# Tuning a minibinder against N-acetylneuraminate lyase

The binder covers a patch of Streptococcus N-acetylneuraminate lyase made of exposed strands, neighbouring helices and a loop, with charged side chains around a largely hydrophobic centre. The 85-residue minibinder meets it mainly with a long strand and a helix. All structures and binding outcomes here are computed, not measured.

Target: MIYNIPQLAGVALTSSLYTEMLKNPRVIGVKNSSMPVQDIQTFVSLGGEDHIVFNGPDEQFLGGRLMGAKAGIGGTYGAMPELFLKLNQLIADKDLETARELQYAINAIIGKLTAAHGNMYGVIKEVLKINEDLNIGSVRSPLTPVTEDDRPVVEEAAALIRETKERFL

Starting binder: GGSFMEFDVYITKDEDGNTIYLVDIFVVLMNPDGSALVYPLDAIVKSEKELKKLYKFYKKHLINGAEYSTHIHFLDGTKKEIDFD

Structure prediction before any mutation:
């Protein structure tokens, strides 16, 4: 299903490129990976009701949803799916004060996930090993693997996820 | 539609000749208001026990929707590239 949503990794999507992609009837929407949250409004307007705009930047999931994204695609969701499910529910319930508090807590977690010398996806796999006992390997070259020097920040990220679940779930 | 997970497993060998499982996971979690969360993950798993544990972890979040499905593929899997012309 999502296989029909083309994502151009490492390329900023423009209005003209999205207009061209919309000519393909297999395109059902777009993931906005840019930080200007207004870009979500632009893509919502271009695609209309028959297309879905996905929020890309996990750190502004609340903002993207409020600007018109119906969904999100996030690399950090897999490390803490319960927190993003809760955030999305709070938005749907219009409890925006709690949603903002949870978004801030998620952003603190993301800050830890990105503070390691190792690649964030490798950090996520280590966090899942600590918190969920999932043994799912490391990242492959050329991505930088997590090292022993990263251990303290990995453990802090894992702990902060657990603490945040206790606060909000 | 409801929530779903694609769980694609490719069985191969590591550089030492040990059997490993390359896993591509694609999860879609639907909220009642029609909004969705999507997260892909890849994994390298070294046993069937660990493979099942990984599957169960992500499957449990599908129950958040009223309706869900899972799709498991044990093969190389061929996904056609989408032409954007």
């Amino acid at each position: 299903m999502i296989y029909n949503i083309p994502q151009l990794a490492g390329v900023a999507l423009t209005s003209s490129l999205y207009t061209e992609m919309l000519k393909n009837p297999r395109v059902i929407g777009v993931k906005n990976s840019s930080m200007p949250v207004q870009d979500i409004q632009t893509f919502v307007s271009l695609g209309g009701e028959d297309h879905i705009v996905f929020n890309g930047p996990d750190e502004q999931f609340l903002g993207g949803r409020l600007m018109g994204a119906k969904a999100g695609i996030g690399g950090t969701y897999g490390a803490m799916p319960e927190l993003f499910l809760k955030l999305n529910q709070l938005i749907a319930d219009k409890d925006l004060e709690t949603a903002r508090e949870l978004q801030y807590a998620i952003n603190a977690i993301i800050g830890k996930l990105t503070a390691a010398h190792g690649n964030m996806y490798g950090v996520i796999k280590e966090v899942l090993k600590i918190n969920e006992d999932l043994n799912i390997g490391s990242v492959r070259s050329p991505l930088t693997p997590v090292t022993e020097d990263d251990r303290p920040v990995v453990e802090e990220a894992a702990a902060l996820i657990r603490e945040t679940k206790e606060r909000f779930l | 539609g409801g929530s779903f997970m694609e769980f694609d497993v490719y069985i191969t060998k590591d550089e030492d000749g040990n059997t490993i499982y390359l896993v591509d996971i694609f999860v879609v979690l639907m909220n009642p208001d029609g909004s969705a969360l999507v997260y892909p993950l890849d994994a390298i798993v070294k046993s069937e026990k660990e493979l099942k544990k990984l599957y169960k972890f992500y499957k449990k979040h599908l129950i958040n929707g009223a309706e869900y499905s899972t799709h498991i593929h044990f093969l190389d899997g061929t996904k056609k590239e989408i032409d954007f012309d």

Mutations are always in the binder, and the residues they touch belong to the target. Each mutant is built on, and compared with, the best design so far.

## 1. Ala43Ile + Phe57Tyr + Tyr58Val

Ala43, in the strand, rests on the target's Ile136. In the helix, Phe57 sits against Pro81, Leu128, Glu132 and Leu134, and Tyr58 hydrogen-bonds to the Gly78 backbone.

The modelled interaction gets weaker. Ile43 adds contact with Lys125, but Tyr57 leaves Pro81 and Val58 makes no lasting contact. Losing tyrosine's reach at 58 may contribute.

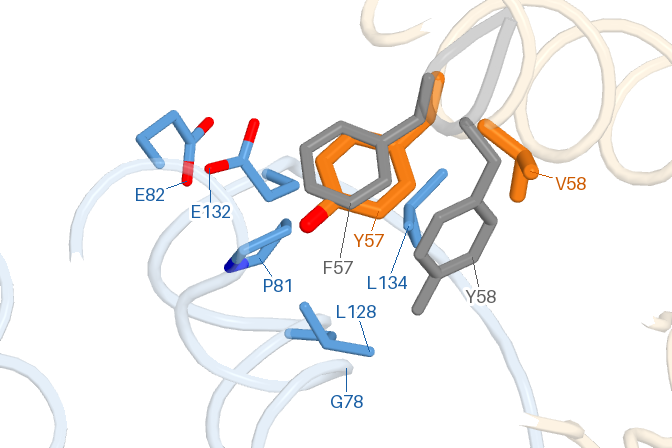
Phe57Tyr and Tyr58Val near the target's Gly78, Pro81 and Leu134, with old side chains gray, new ones orange and target residues blue. Dashes in these pictures mark polar contacts in a single prediction; only those that persist from model to model count as bonds in the text.

## 2. Phe26Ile + Leu37Tyr

Phe26 only grazes the target, while the strand's Leu37 nestles among target residues Phe61, Tyr77, Phe84 and Leu85.

This pair is predicted to impair binding. Tyr37 trades Tyr77 for Asn88 and hydrogen-bonds to the Phe84 backbone, while nearby Ser35 loses its bond to Arg65. Tyrosine may be too bulky for this hydrophobic site.

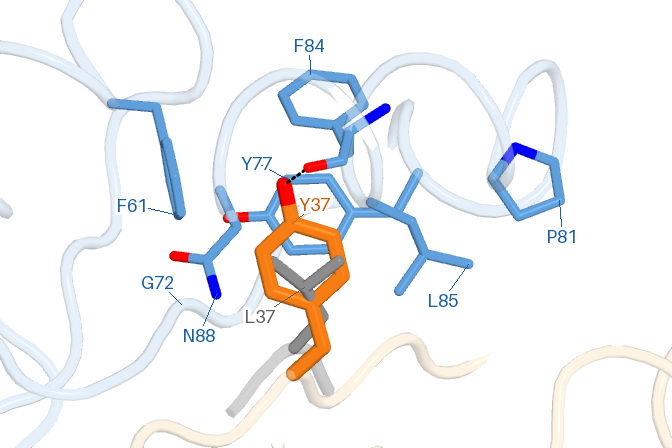
Leu37Tyr among the target's Phe61, Tyr77, Phe84 and Leu85.

## 3. Phe57Met + Glu81Ala

Phe57 spans four target residues, whereas the binder's Glu81 lies in a loop with no stable contact.

The mutant is predicted to bind much worse. Met57 retains only Leu134, suggesting that a slim, flexible chain cannot replace the ring's broad face.

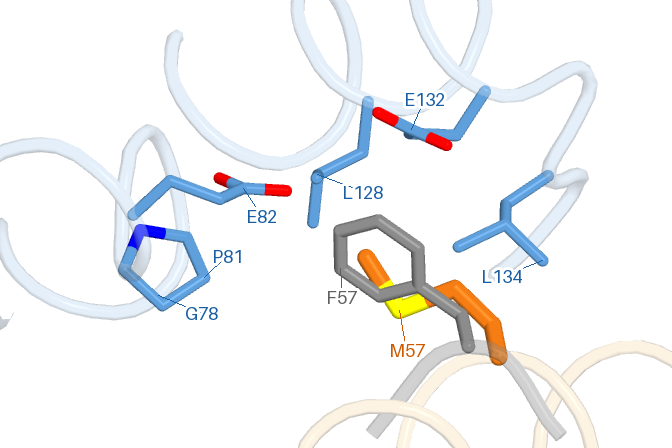
Phe57Met beside the target's Pro81, Leu128, Glu132 and Leu134.

## 4. Ala43Gly + Lys53Phe + Lys80Gly

Ala43 touches the target's Ile136. The helix's Lys53 forms a salt bridge and a hydrogen bond with Asp133 and leans on Leu134. Lys80 has no steady partner.

The modelled interface deteriorates sharply, and the binder cannot be placed reliably. With no contacts to inspect, the lost charge pair and the floppier glycines remain only suspects.

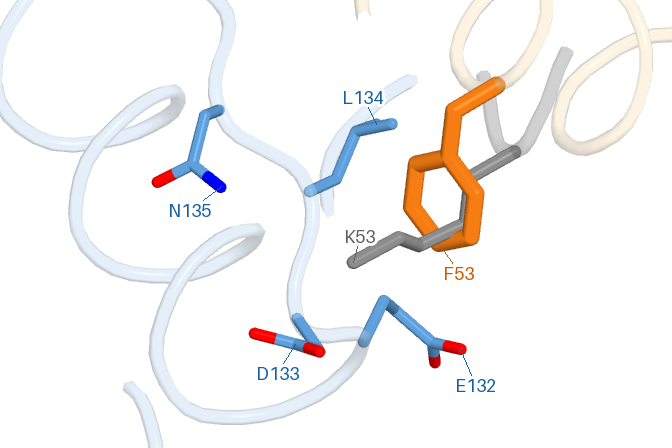
Lys53Phe near the target's Asp133 and Leu134.

## 5. Glu50Asn + Lys53Arg + Ile82Ser

On the helix, Glu50 hydrogen-bonds to the target's Asn135 and Lys53 pairs with Asp133. Ile82 makes no regular contact.

This mutant ranks worse. Arg53 keeps the salt bridge and adds a bond to the Glu132 backbone, but leaves Leu134. Asn50 merely brushes Asn135, perhaps because it is shorter than glutamate.

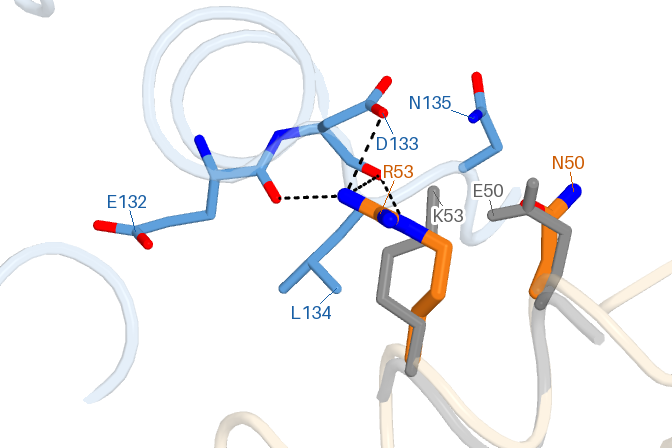
Glu50Asn and Lys53Arg along the target's Glu132 to Asn135.

## 6. Ala36Ile + Tyr39Ile

Both positions are in the strand. Ala36 makes backbone hydrogen bonds with the target's Lys70 and Gly72, and Tyr39 lies against Tyr77, Gly78 and Pro81.

The modelled interaction gets stronger, and both mutations are carried forward. Ile36 keeps the backbone bonds and adds packing on Ala71, while Ile39 touches only Tyr77. Isoleucine's branched side chain favours strands, so either change might steady the pairing.

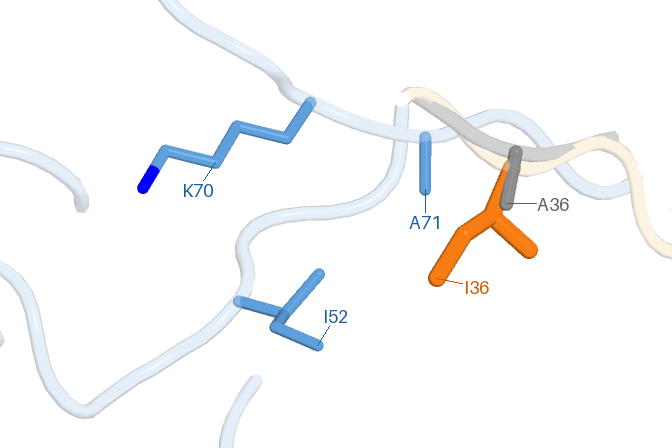
Ala36Ile beside the target's Ile52, Lys70 and Ala71.

## 7. Asp42Asn + Glu50Met + Phe57Leu

The strand's Asp42 forms a salt bridge with the target's Lys125, Glu50 bonds to Asn135, and Phe57 covers its four-residue patch.

Predicted binding is much worse. Asn42 still hydrogen-bonds to Lys125 but has no charge, Met50 offers only packing, and Leu57 loses Pro81 and Leu128. These losses plausibly add up.

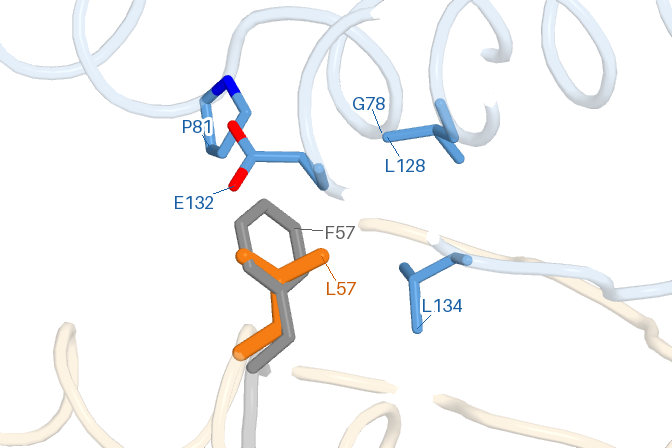
Phe57Leu near the target's Pro81, Leu128, Glu132 and Leu134.

## 8. Asp42Trp + Tyr58Leu

Asp42 pairs with the target's Lys125, and Tyr58 both touches and hydrogen-bonds to Gly78.

The modelled interface deteriorates. Trp42 lies against Lys125 and Val139, and Leu58 falls out of steady contact. The added hydrophobic surface apparently does not repay the lost polar interactions.

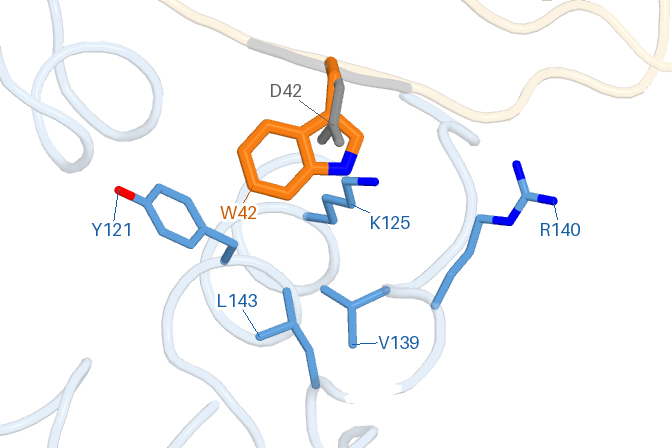
Asp42Trp near the target's Lys125, Val139 and Arg140.

## 9. Gly1Glu + Tyr58Ser + His61Phe

Gly1 has no stable contact, Tyr58 holds the target's Gly78, and the helix's His61 rests on Pro81 and Glu82.

The combination is predicted to impair binding. The binder's new Phe61 keeps both partners, but Ser58 has none. As with valine and leucine, losing the bond to Gly78 is a likely cost.

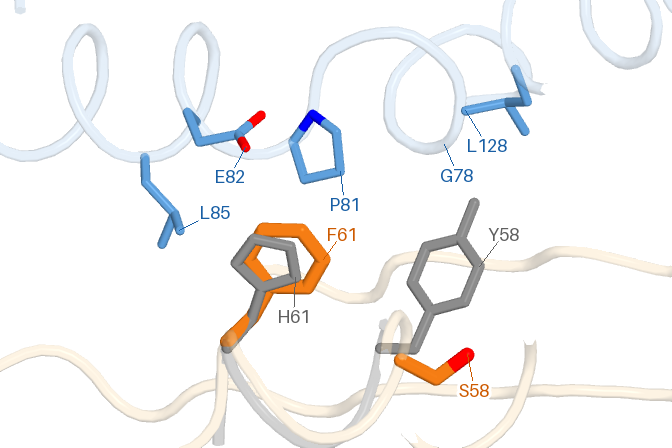
Tyr58Ser and His61Phe near the target's Gly78, Pro81 and Glu82.

## 10. Ile36Leu + Leu37Ser

Ile36 touches the target's Ala71, and Leu37 now contacts Phe61, Tyr77, Phe84, Leu85 and Asn88.

The modelled interaction gets far weaker. Leu36 keeps its backbone bonds but loses Ala71. Ser37 hydrogen-bonds to Asn88 and touches only Tyr77 besides, probably leaving the hydrophobic site underfilled.

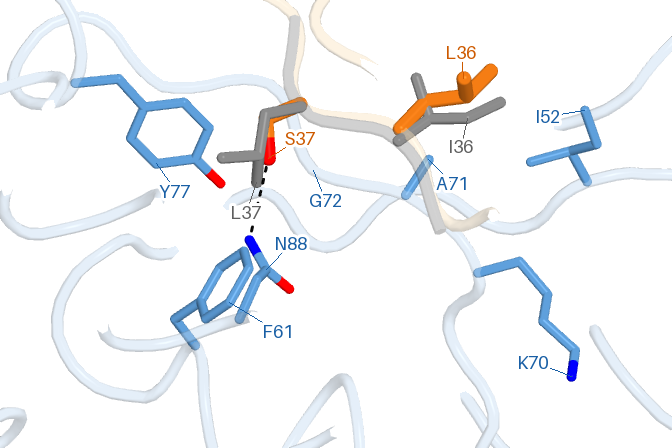
Ile36Leu and Leu37Ser near the target's Phe61, Ala71, Tyr77 and Asn88.

## 11. Asp33His + Ala43Met + Phe57Tyr

From a loop, Asp33 forms a salt bridge with the target's Arg65 and touches Ala92. Ala43 meets Ile136, and Phe57 spans its usual patch.

This mutant ranks far worse. Met43 and Tyr57 keep their predecessors' partners, but His33 loses Arg65, and Asp42's salt bridge to Lys125 also disappears. The missing charge pairs may explain the drop.

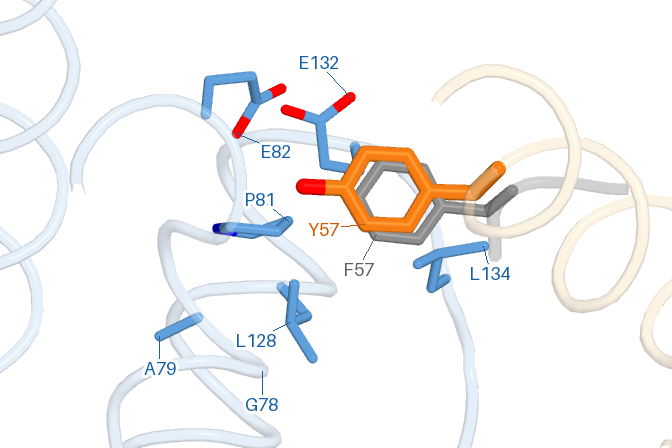
Phe57Tyr against the target's Pro81, Leu128, Glu132 and Leu134.

## 12. Gly1Ser + Ile44Thr + Phe57Tyr

Gly1 has no regular partner. The strand's Ile44 makes backbone bonds with the target's Ile136 and Gly137 and touches Arg140. Phe57 lies between Pro81 and Leu134.

Predicted binding is about the same, so the mutations are not kept. Thr44 preserves the backbone bonds without Arg140, and Tyr57 loses only Leu128. Tyrosine seems tolerable at 57, which shifts suspicion to its companions in mutants 1 and 11.

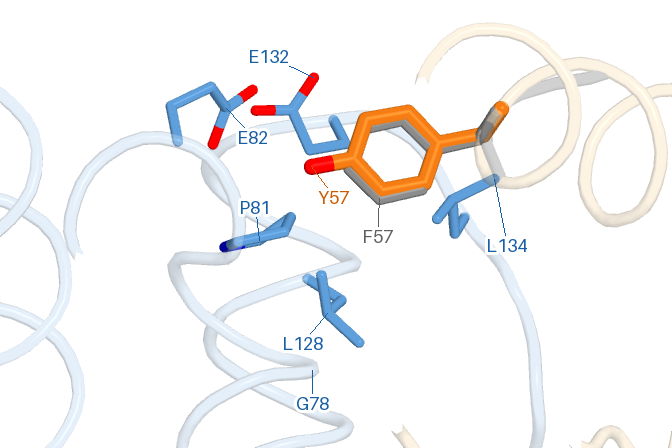
Phe57Tyr near the target's Pro81, Glu132 and Leu134.

## 13. Asp33Trp + Leu54Ile

Asp33 pairs with the target's Arg65, and the helix's Leu54 sits on Ile136.

The design is predicted to bind much worse. Ile54 adds Leu134, but Trp33 keeps only Ala92, and Ile44 loses its bond to Gly137. Removing the negative charge beside Arg65 again looks costly, though isoleucine could also strain the helix.

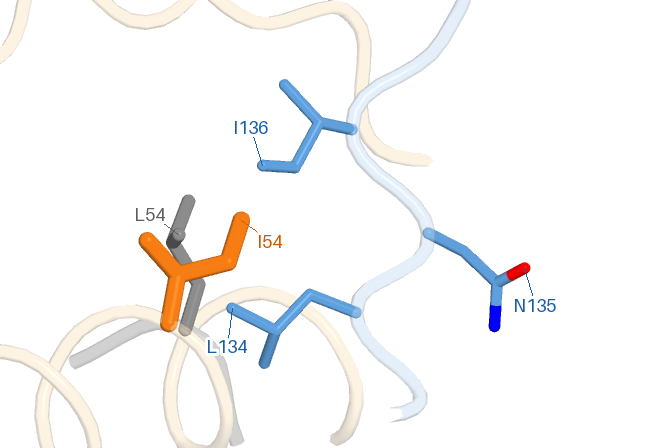
Leu54Ile beside the target's Leu134, Asn135 and Ile136.

## 14. Gly1Tyr + Phe57Trp

Gly1 makes no lasting contact, while Phe57 touches the target's Pro81, Leu128, Glu132 and Leu134.

The modelled interface deteriorates badly. Trp57 keeps all four partners and adds a hydrogen bond to Glu132, and Tyr1 gains none. The contacts do not explain this result.

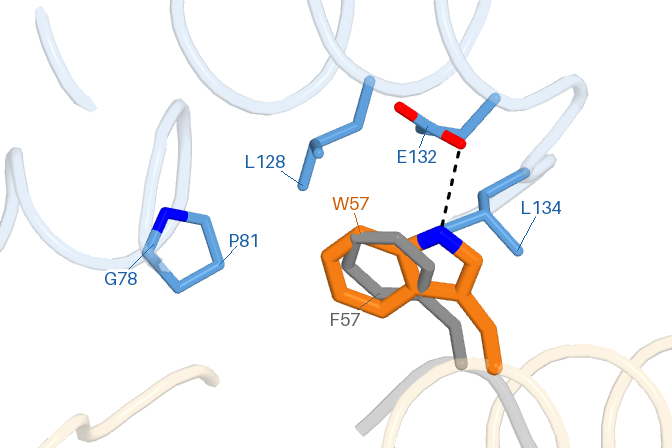
Phe57Trp among the target's Pro81, Leu128, Glu132 and Leu134.

## 15. Gly34Ser + Asp42Trp + Glu50Gln

Gly34 skims the target's Lys70, Asp42 pairs with Lys125, and Glu50 bonds to Asn135.

The modelled interaction gets weaker. Ser34 changes little, Gln50 bonds to the Asp133 and Asn135 backbones, and Trp42 reaches Val139 and Arg140. The lost salt bridge, shared with the other mutants at 42, is a plausible cause.

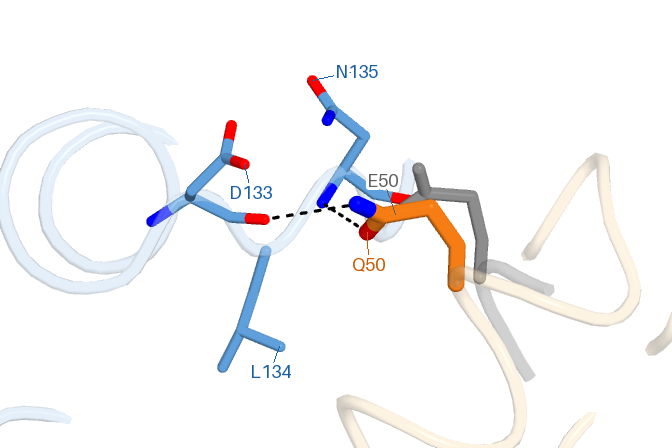
Glu50Gln beside the target's Asp133, Leu134 and Asn135.

## 16. Asn31Phe + Ile44Ala + His61Phe

Asn31, on the adjacent strand, only brushes the target's Leu85 and Asn88. Ile44 bonds to Ile136 and Gly137 and touches Arg140, and His61 rests on Pro81 and Glu82.

These mutations are predicted to improve binding, and all are kept. Phe31 packs against Leu85, Asn88 and Gln89, the binder's Phe61 adds Leu85, and Ala44 retains the backbone bonds. Covering Leu85 with two rings may outweigh Phe57's loss of Pro81 and Leu128, though no mutation is tested alone.

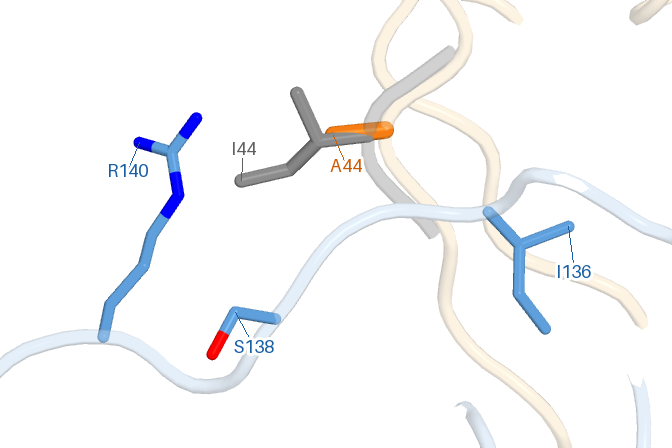
Ile44Ala near the target's Ile136, Ser138 and Arg140.

## What this target wants

Mutant 16 is the best design overall, combining Asn31Phe + Ala36Ile + Tyr39Ile + Ile44Ala + His61Phe. Its interface is confidently predicted, and it ranks far better than the start.

Final binder: GGSFMEFDVYITKDEDGNTIYLVDIFVVLMFPDGSILVIPLDAAVKSEKELKKLYKFYKKFLINGAEYSTHIHFLDGTKKEIDFD

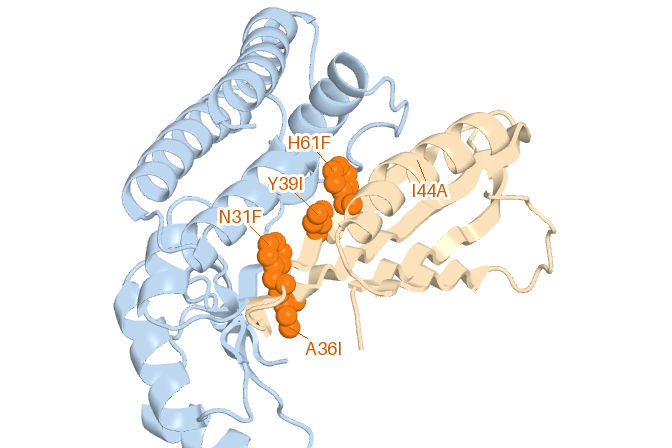
The final complex, with the target pale blue, the binder pale orange and side chains that differ from the start as orange spheres.

The predictions favour a binder strand anchored by backbone bonds, from positions 36 and 38 to the target's Lys70 and Gly72, and from 44 to Ile136 and Gly137. Isoleucine suits 36 and 39, while 44 can be small. Leucine at 37 fills the hydrophobic site by the target's Phe61 and Phe84, and phenylalanines at binder positions 31 and 61 cover Leu85. Position 57 appears to want phenylalanine or tyrosine, and 58 a tyrosine that reaches Gly78.

Around the rim, the models favour keeping the binder's Asp33, Asp42 and Lys53 opposite the target's Arg65, Lys125 and Asp133, with Glu50 beside Asn135. Most of this evidence comes from combined mutations, but it argues against removing those charges, shortening 58, placing serine or tyrosine at 37, or using methionine, leucine or tryptophan at 57.